Side-chain changes in a minibinder for nucleoside 2-deoxyribosyltransferase

The target was nucleoside 2-deoxyribosyltransferase from Paenibacillaceae. Its binding site consisted of a helix and neighbouring strands and loops, where mostly positive side chains surrounded several aromatic rings.

Target sequence: MSRIYVLQSPRMAAAAARMKADVNFLGAVDVQTADWLSDNHVFLRETWETGAVTAKQLQRLYHRLFPGDWLVMDGSLPDGLRKKAGMYARELGARVVIGLSGNGEAGSASSDDLIDVADGVDILVHAPNARWSGNPGTIVSLEAGDNLDAWVGAMALCLMNGLSLEQSRSFCQRAAAFEEELPWYDEVAYG

Starting binder, 93 residues: MTPKERRKLERKLRKFREAYDDFVDKFDEKLDEEFGDSDDEEDEEEAERQIRQFSAAVQKLQEKFAKLAKAGPNFKATITGEFNGVSFHVDLN

Predicted starting complex, target first:
């Protein structure tokens, strides 16, 4: 089974794992967040105590990505690290989804107050008021009230299992509407 | 593919990926021992070069698995490989 790697986005990791995706997390998190991730069935591939993810730590991601995997990121990383992670994914045959919440999202280092979502990002899922620069492959615009974390996890899961974008949007809308245990992907896709 | 056949293939892929993770862990340990605390630009460039060479080696292992899986979920095989003294081995039965 293909794997979802989540770089420094704990809520997105937990959301994907609740949908029974095989989720591996890398990031700088405190012990409390690490315990919470484990309780939500996220595998802690590499975690670092408080601080920022460094370029050296990011190299651990490059060793792990496998063709057909998906890399999940949000706007919390500096643009340089986000771009490097995306480059790693492209070189190894993995795909990239970025989830952007609305204005005020932390971690932007863009010179114009816009998060640069690096060229070659496969999917951008964004809240209504999110702004960015760069050229993602596909843009999925959410409506007010949509659960971004659930949408990003569900989108990655659907696409890595071969659903079309249209089929994936339908599943994501259902996933984002429920906070209970989501239906198994197989029940929706094949059943 | 039927649900039963998919589960069988997924179990073999999971076993392959566990061996893959172990191989990567051993490579990472070796890389950390050699370059772990260095801020030297030449060491960082050498580490990235070794990472790319290692990735090419593991791509060959991935291709072997893909070829076997293409014939369906019932294949049996042993896959092996090596990179700079670090070995990979998995039995898929």
């Amino acid at each position: 089974m293909s794997r979802i790697y989540v770089l420094q986005s704990p809520r997105m990791a937990a959301a994907a794992a609740r949908m029974k995706a095989d989720v591996n997390f890398l990031g700088a998190v405190d012990v409390q967040t690490a315990d919470w991730l484990s309780d939500n069935h996220v595998f802690l591939r590499e975690t670092w105590e408080t601080g920022a993810v460094t370029a050296k730590q990011l190299q651990r991601l490059y060793h792990r990505l496998f063709p057909g995997d998906w890399l999940v990121m949000d706007g919390s990383l500096p643009d340089g690290l986000r771009k490097k992670a995306g480059m790693y994914a492209r070189e190894l045959g993995a795909r990239v989804v970025i989830g952007l919440s609305g204005n005020g999202e932390a971690g932007s280092a863009s010179s114009d107050d816009l998060i640069d979502v690096a060229d070659g990002v496969d999917i951008l899922v964004h809240a209504p008021n999110a702004r960015w620069s760069g050229n993602p492959g596909t843009i999925v615009s959410l409506e007010a009230g949509d659960n971004l974390d659930a949408w990003v996890g569900a989108m990655a899961l659907c696409l890595m299992n071969g659903l079309s974008l249209e089929q994936s949007r339908s599943f994501c809308q259902r996933a984002a509407a429920f906070e209970e245990e989501l239906p198994w992907y197989d029940e929706v896709a094949y059943g | 593919m039927t649900p039963k056949e998919r589960r069988k293939l997924e179990r073999k892929l999971r076993k392959f990926r566990e061996a893959y993770d172990d191989f990567v862990d051993k490579f990472d340990e070796k890389l950390d021992e050699e370059f772990g605390d260095s801020d030297d630009e030449e060491d960082e460039e050498e580490a990235e070069r070794q990472i790319r060479q290692f990735s090419a080696a593991v791509q060959k292992l991935q291709e072997k698995f893909a070829k076997l899986a293409k014939a369906g979920p019932n294949f049996k095989a042993t896959i092996t490989g090596e990179f700079n003294g670090v070995s990979f081995h998995v039995d898929l039965n």

The binder lay against this site with two helices. The first paired aspartates with target Arg3, Arg45, Arg60 and Arg64 and set aromatic rings against target Phe66, while the second rested near target Tyr62. Each candidate carried one mutation and was compared with the working design, meaning the best design up to that point. All structures and outcomes came from computation, and none was measured in an experiment.

1. The first candidate had alanine in place of Arg17, a first-helix residue that formed a salt bridge with target Asp69 and lay against target Phe66 and the like-charged Arg3. The modelled interface deteriorated severely, and the arginine stayed. No reliable binding arrangement emerged, probably because a methyl group could replace neither the charge nor the reach of arginine.

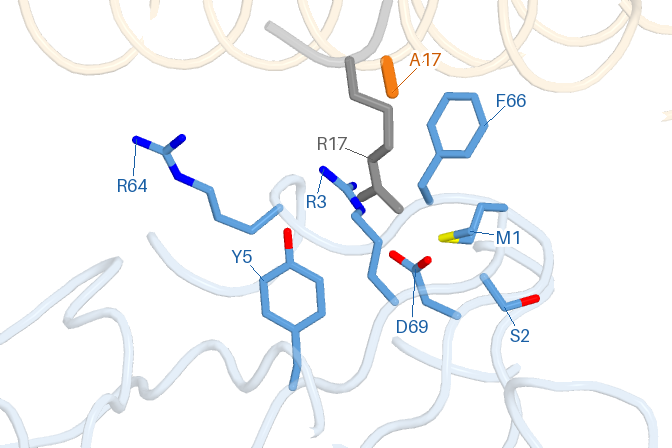
Alanine (orange) in place of binder Arg17 (gray), with target residues in blue, including Arg3, Phe66 and Asp69. These views use one predicted model apiece and draw its polar contacts as dashes; the text goes by what most predictions agree on, which may be fewer bonds.

2. Arginine went in place of Gln62, which touched target Phe66 and Pro67 from the binder's second helix. The modelled interface improved, and this became the working design. The arginine retained only the Phe66 contact, but its surroundings adjusted: among other gains and losses, binder Tyr20 met target His63 and binder Ser55 hydrogen-bonded to target Gln59. The benefit may therefore have been partly indirect.

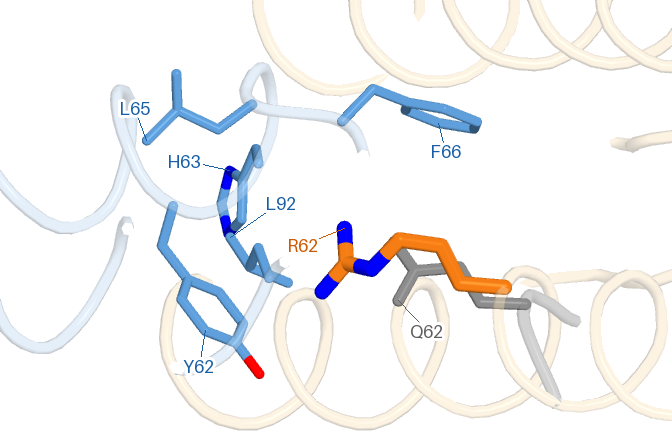
Arginine in place of binder Gln62 near target Tyr62 and Phe66, with the earlier binder overlaid on the new pose.

3. Next came arginine in place of Asp28, a first-helix residue that touched target Arg60, paired with target Arg64 and sat near the negative target Glu46. A large improvement in the modelled interface followed, and the mutation was carried forward. Arg28 formed a salt bridge with Glu46 and a hydrogen bond to target His63. Turning repulsion into attraction apparently outweighed the nearby positive Arg60, which lost its salt bridge to binder Asp32.

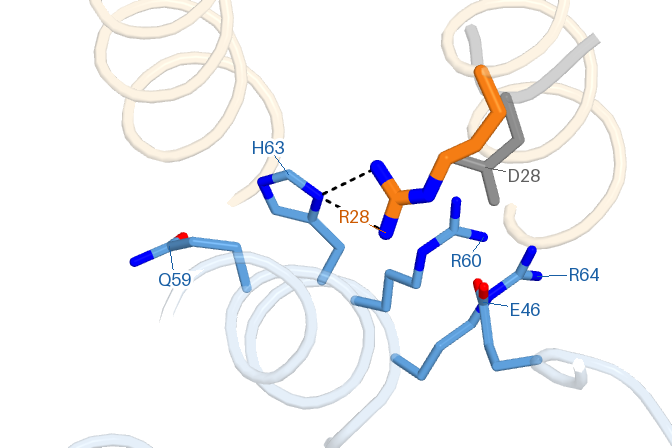
Arginine in place of binder Asp28, among target Glu46, Arg60, His63 and Arg64.

4. Phenylalanine was tried in place of Arg62, which by now touched target Phe66 and Leu92 and hydrogen-bonded to the backbone of target Tyr62 and Leu65. The modelled interface deteriorated sharply, so the candidate was dropped. The ring lay against target Phe66 and Pro67 but had no hydrogen-bond donor, a likely reason for the loss.

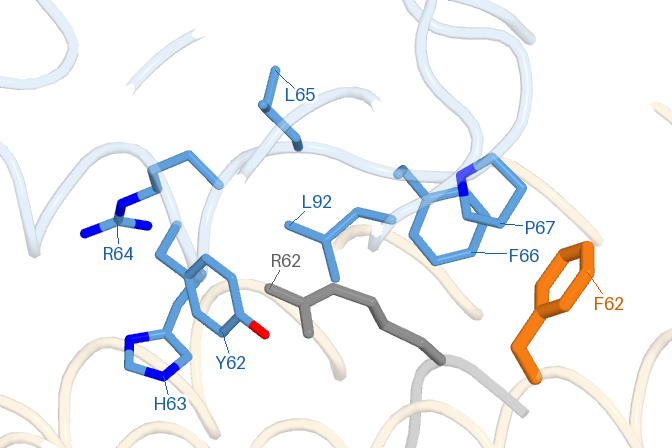
Phenylalanine in place of binder Arg62, near target Tyr62, Leu65, Phe66 and Pro67.

5. This candidate carried tryptophan in place of Arg17, which had its original contacts plus a hydrogen bond to the backbone of target Arg64. The modelled interface deteriorated greatly, and arginine was retained. Tryptophan leaned on target Met1 and Arg3, and the binder shifted. The bulky indole seemed a poor fit and could not form the salt bridge to target Asp69.

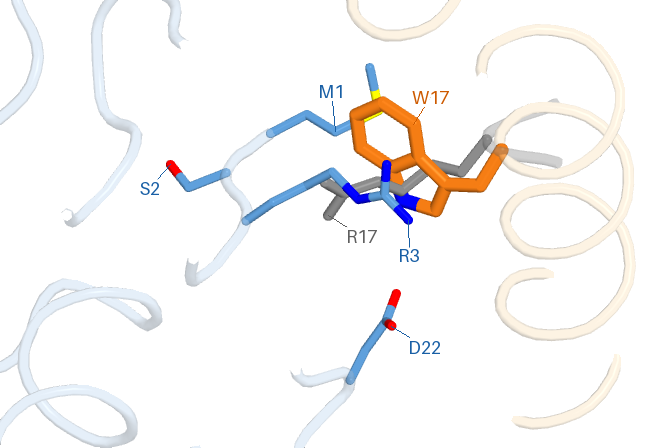
Tryptophan in place of binder Arg17 near target Met1 and Arg3, with the earlier binder overlaid on the new pose.

6. Lysine was put in place of Ala77, a binder strand residue with no lasting target contact. The modelled interface held steady, and the working design was left alone. Lysine also found no partner, as might be expected away from the binding face.

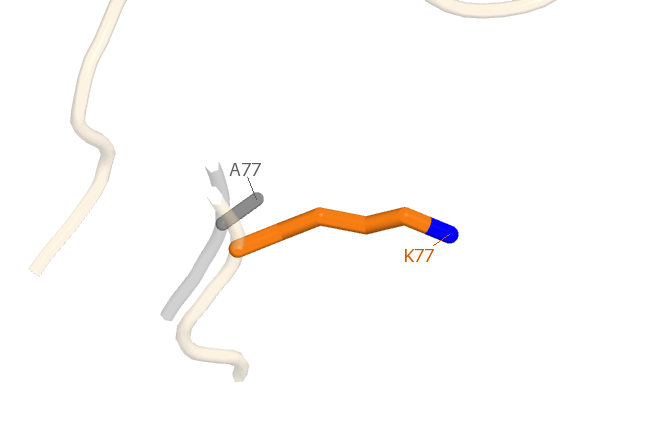
Lysine in place of binder Ala77, with no target residue near enough to draw.

7. On the second helix, asparagine stood in place of Ser55, which touched target Tyr62 and hydrogen-bonded to target Gln59 and His63. The modelled interface deteriorated, and serine stayed. Asparagine made the same contacts, but binder Tyr20 no longer nestled against His63, and binder Arg62 lost its hold on target Leu92 and the Tyr62 backbone. The larger side chain may have nudged these neighbours out of position.

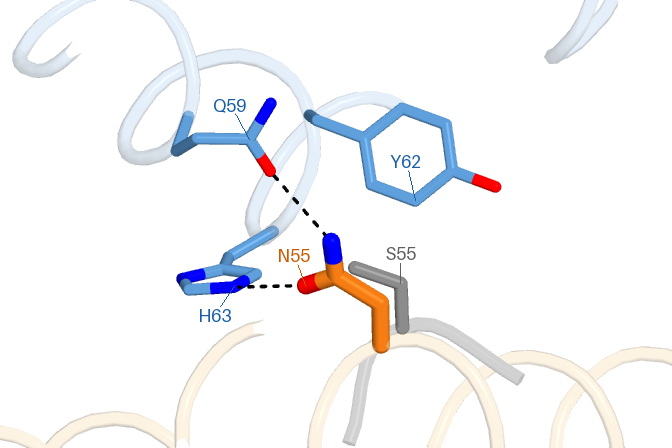
Asparagine in place of binder Ser55, beside target Gln59, Tyr62 and His63.

8. The next mutation was lysine in place of Arg14, a first-helix residue that made no consistent contact with the target. It left the modelled interface essentially unchanged and was not adopted. Lysine preserved the charge and likewise stayed free, so there was presumably little to gain or lose.

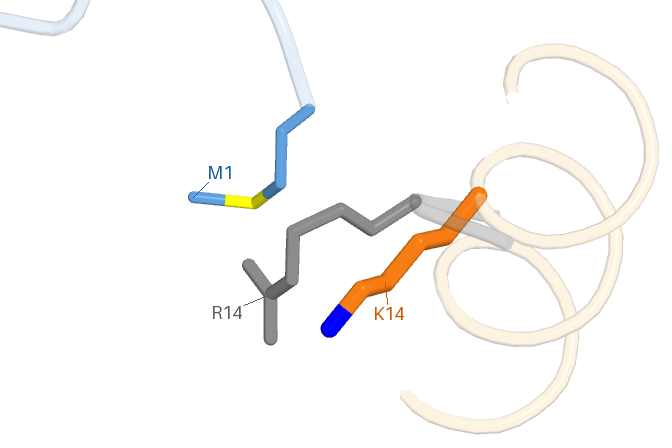
Lysine in place of binder Arg14, near target Met1.

9. Tyrosine went in place of Arg17, the binder's link to target Asp69, Arg3, Phe66 and the Arg64 backbone. Deterioration of the modelled interface was severe, and the candidate was discarded. The binder could not be placed with confidence, so no new contacts could be read, although the missing positive charge was a plausible cause.

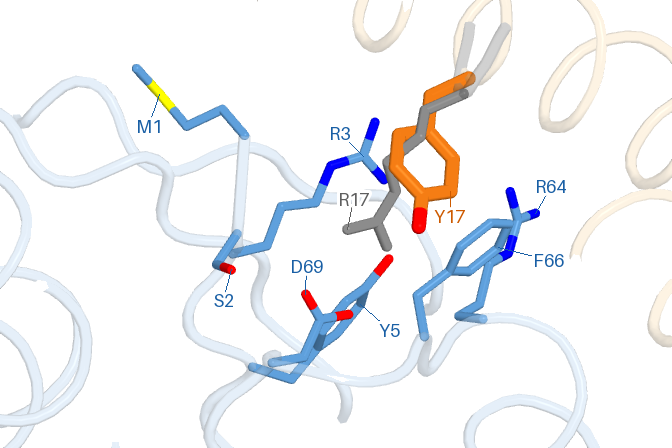
Tyrosine in place of binder Arg17, overlaid on the earlier design's pose near target Arg3, Phe66 and Asp69.

10. Glutamine was tested in place of Arg28, which paired with target Glu46, touched target Arg60 and hydrogen-bonded to target His63. The modelled interface deteriorated steeply, leaving the working design as it was. Glutamine still touched Arg60 and hydrogen-bonded to target Arg64, and binder Asp32 regained its salt bridge. These gains apparently could not make up for releasing Glu46 and His63.

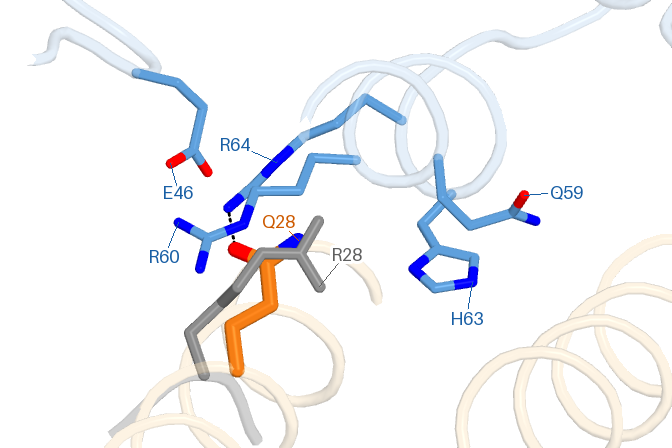
Glutamine in place of binder Arg28, among target Glu46, Arg60, His63 and Arg64.

11. Another candidate had methionine in place of Arg17, which lay along target Arg3 and Phe66 while bonding to target Asp69 and the Arg64 backbone. The modelled interface deteriorated heavily, and the mutation was rejected. Methionine preserved that packing but neither polar bond, and binder Tyr20 came off Phe66. A long, flexible side chain alone thus seemed insufficient.

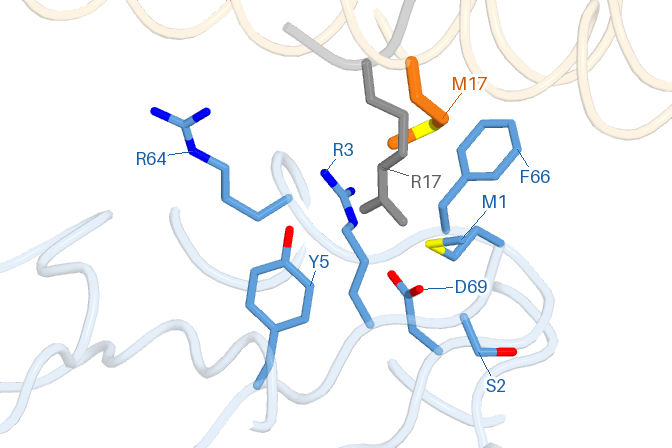
Methionine in place of binder Arg17, near target Arg3, Arg64, Phe66 and Asp69.

12. Histidine was introduced in place of Arg28, which engaged target Glu46 and His63 while pressed against the positive target Arg60. The modelled interface improved, making this the working design. Histidine hydrogen-bonded to both Glu46 and His63 and still rested against Arg60, whose salt bridge with binder Asp32 returned. The largely neutral ring probably kept the useful partners while easing repulsion.

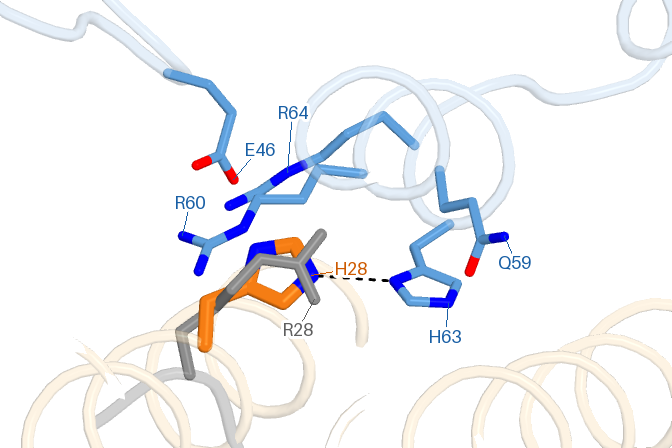
Histidine in place of binder Arg28, among target Glu46, Arg60 and His63.

13. With binder His28 present, tyrosine was again tried in place of Arg17, which still bonded to target Asp69 and the Arg64 backbone. Once more the modelled interface deteriorated greatly, and arginine remained. This time the ring could be located against target Arg3 and Phe66, but it made neither bond, supporting the inference drawn from methionine.

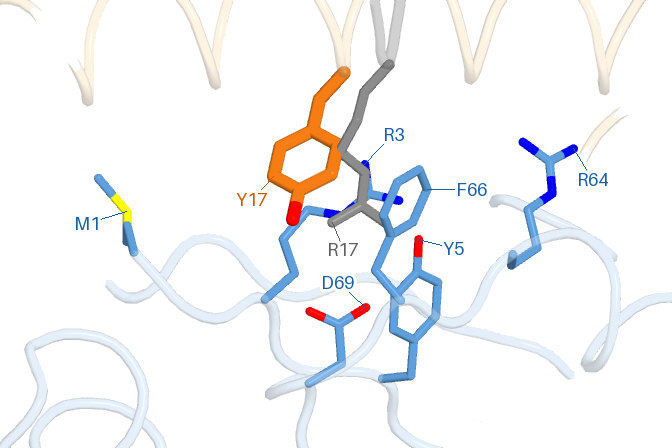
Tyrosine in place of binder Arg17, near target Arg3, Arg64, Phe66 and Asp69.

14. Methionine went in place of the binder's Gln59, a second-helix residue that only grazed target Tyr62 and Leu92. The modelled interface stayed about level, so glutamine was kept. Methionine settled against both residues, but binder Tyr20 and Val58 lost their packing with target His63. The gains and losses may have cancelled.

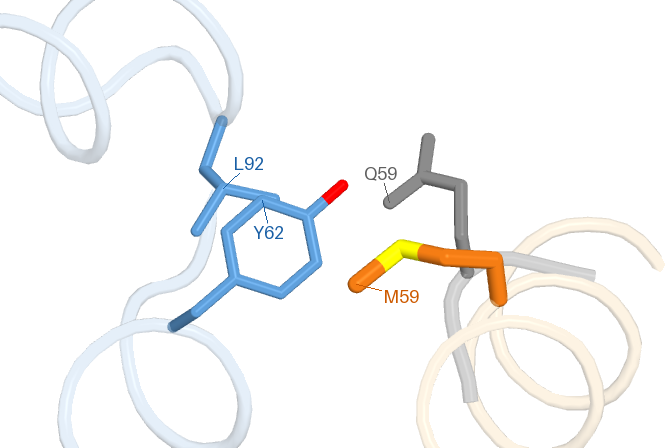
Methionine in place of binder Gln59, beside target Tyr62 and Leu92.

15. This candidate placed tyrosine in place of Arg62, which touched target Phe66 and Leu92 and hydrogen-bonded to the backbone of target Tyr62. The result was a large deterioration of the modelled interface, and it was set aside. Like phenylalanine, the new ring met target Phe66 and Pro67 without bonding to the backbone, suggesting that its hydroxyl could not substitute for arginine's donors.

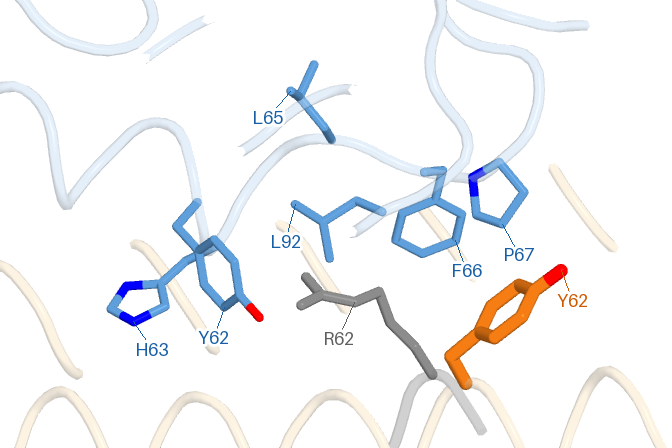
Tyrosine in place of binder Arg62, near target Tyr62, Phe66, Pro67 and Leu92.

16. On the first helix, phenylalanine stood in place of Leu31, which brushed target Arg60. Little changed in the modelled interface, and leucine stayed. The ring made equally marginal contact, so the extra bulk seemed to find no useful surface at this edge.

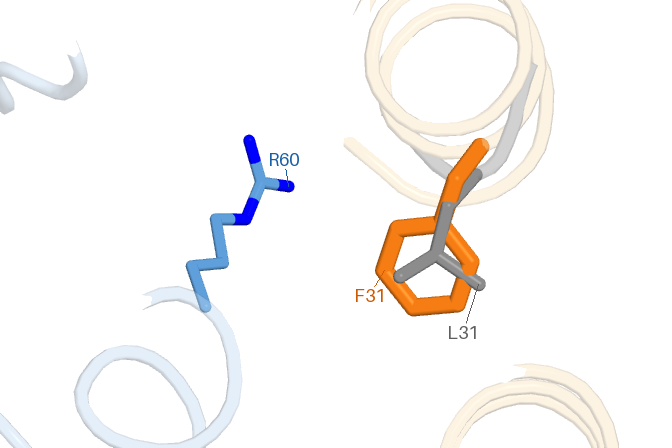
Phenylalanine in place of binder Leu31, beside target Arg60.

17. Asparagine was put in place of His28, which hydrogen-bonded to target Glu46 and His63 and lay against target Arg60 and His63. The modelled interface deteriorated, and histidine was retained. Asparagine kept the Glu46 and Arg60 contacts but lost His63, implying that Glu46 was only part of what mattered here.

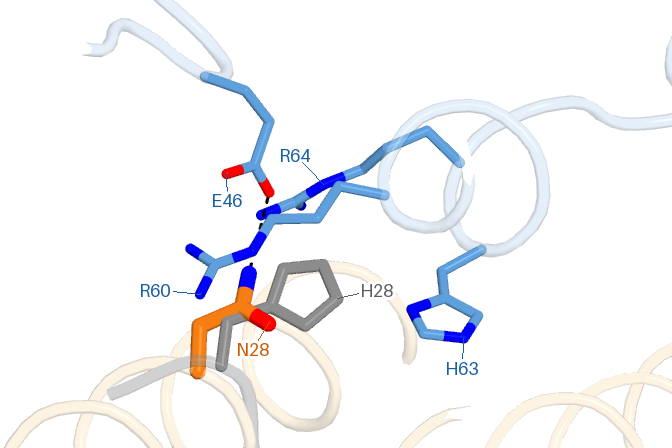
Asparagine in place of binder His28, among target Glu46, Arg60 and His63.

18. Methionine was tested in place of Arg62, the binder's link to target Phe66, Leu92 and the Tyr62 backbone. The modelled interface deteriorated sharply, and the mutation was dropped. Methionine touched only Phe66, and binder Glu44 lost a salt bridge with target Lys56. As with the aromatic replacements, losing the backbone bond and Leu92 was a likely cause.

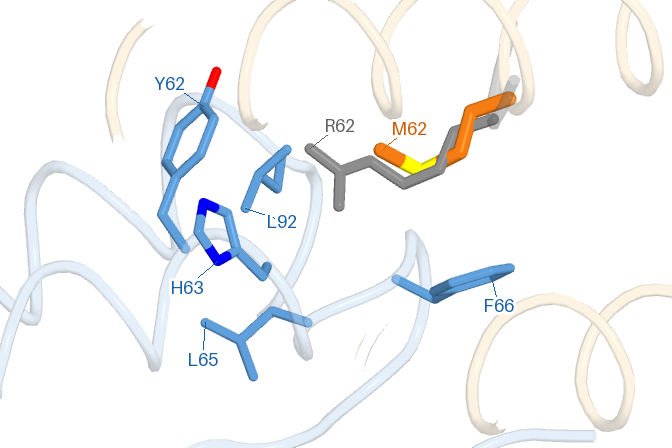
Methionine in place of binder Arg62, near target Tyr62, Phe66 and Leu92.

The best design overall was candidate 12, with histidine in place of Asp28 and arginine in place of Gln62. Its modelled interface was greatly improved over the start and was predicted with confidence.

Final binder: MTPKERRKLERKLRKFREAYDDFVDKFHEKLDEEFGDSDDEEDEEEAERQIRQFSAAVQKLREKFAKLAKAGPNFKATITGEFNGVSFHVDLN

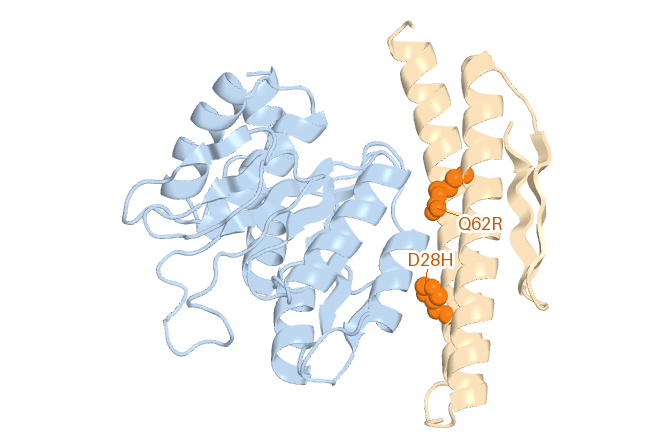
The final complex, with the target pale blue, the binder pale orange and the changed side chains, His28 and Arg62, as orange spheres.

For this target, the predictions favored well-placed polar side chains at three binder positions. Position 17 called for arginine, which reached target Asp69 and the Arg64 backbone. Position 62 also did best with arginine, bonding to the backbone of target Tyr62 while touching target Phe66 and Leu92. Position 28 favored a side chain that engaged both target Glu46 and His63, with histidine ahead of arginine, probably because it was easier to accommodate beside target Arg60.

Around these, the favored design kept a small serine at position 55. It also covered target Phe66 with binder Leu13, Phe16 and Tyr20, and met the target's positive charges with binder Asp21, Asp25, Asp32 and Glu44, although these packing and acidic residues were never varied.

The predictions argued against aromatic or nonpolar replacements at binder positions 17 and 62, aspartate or an amide at 28, and asparagine at 55. The mutations tried at positions 14, 31, 59 and 77, on the rim or away from the interface, offered no clear predicted benefit.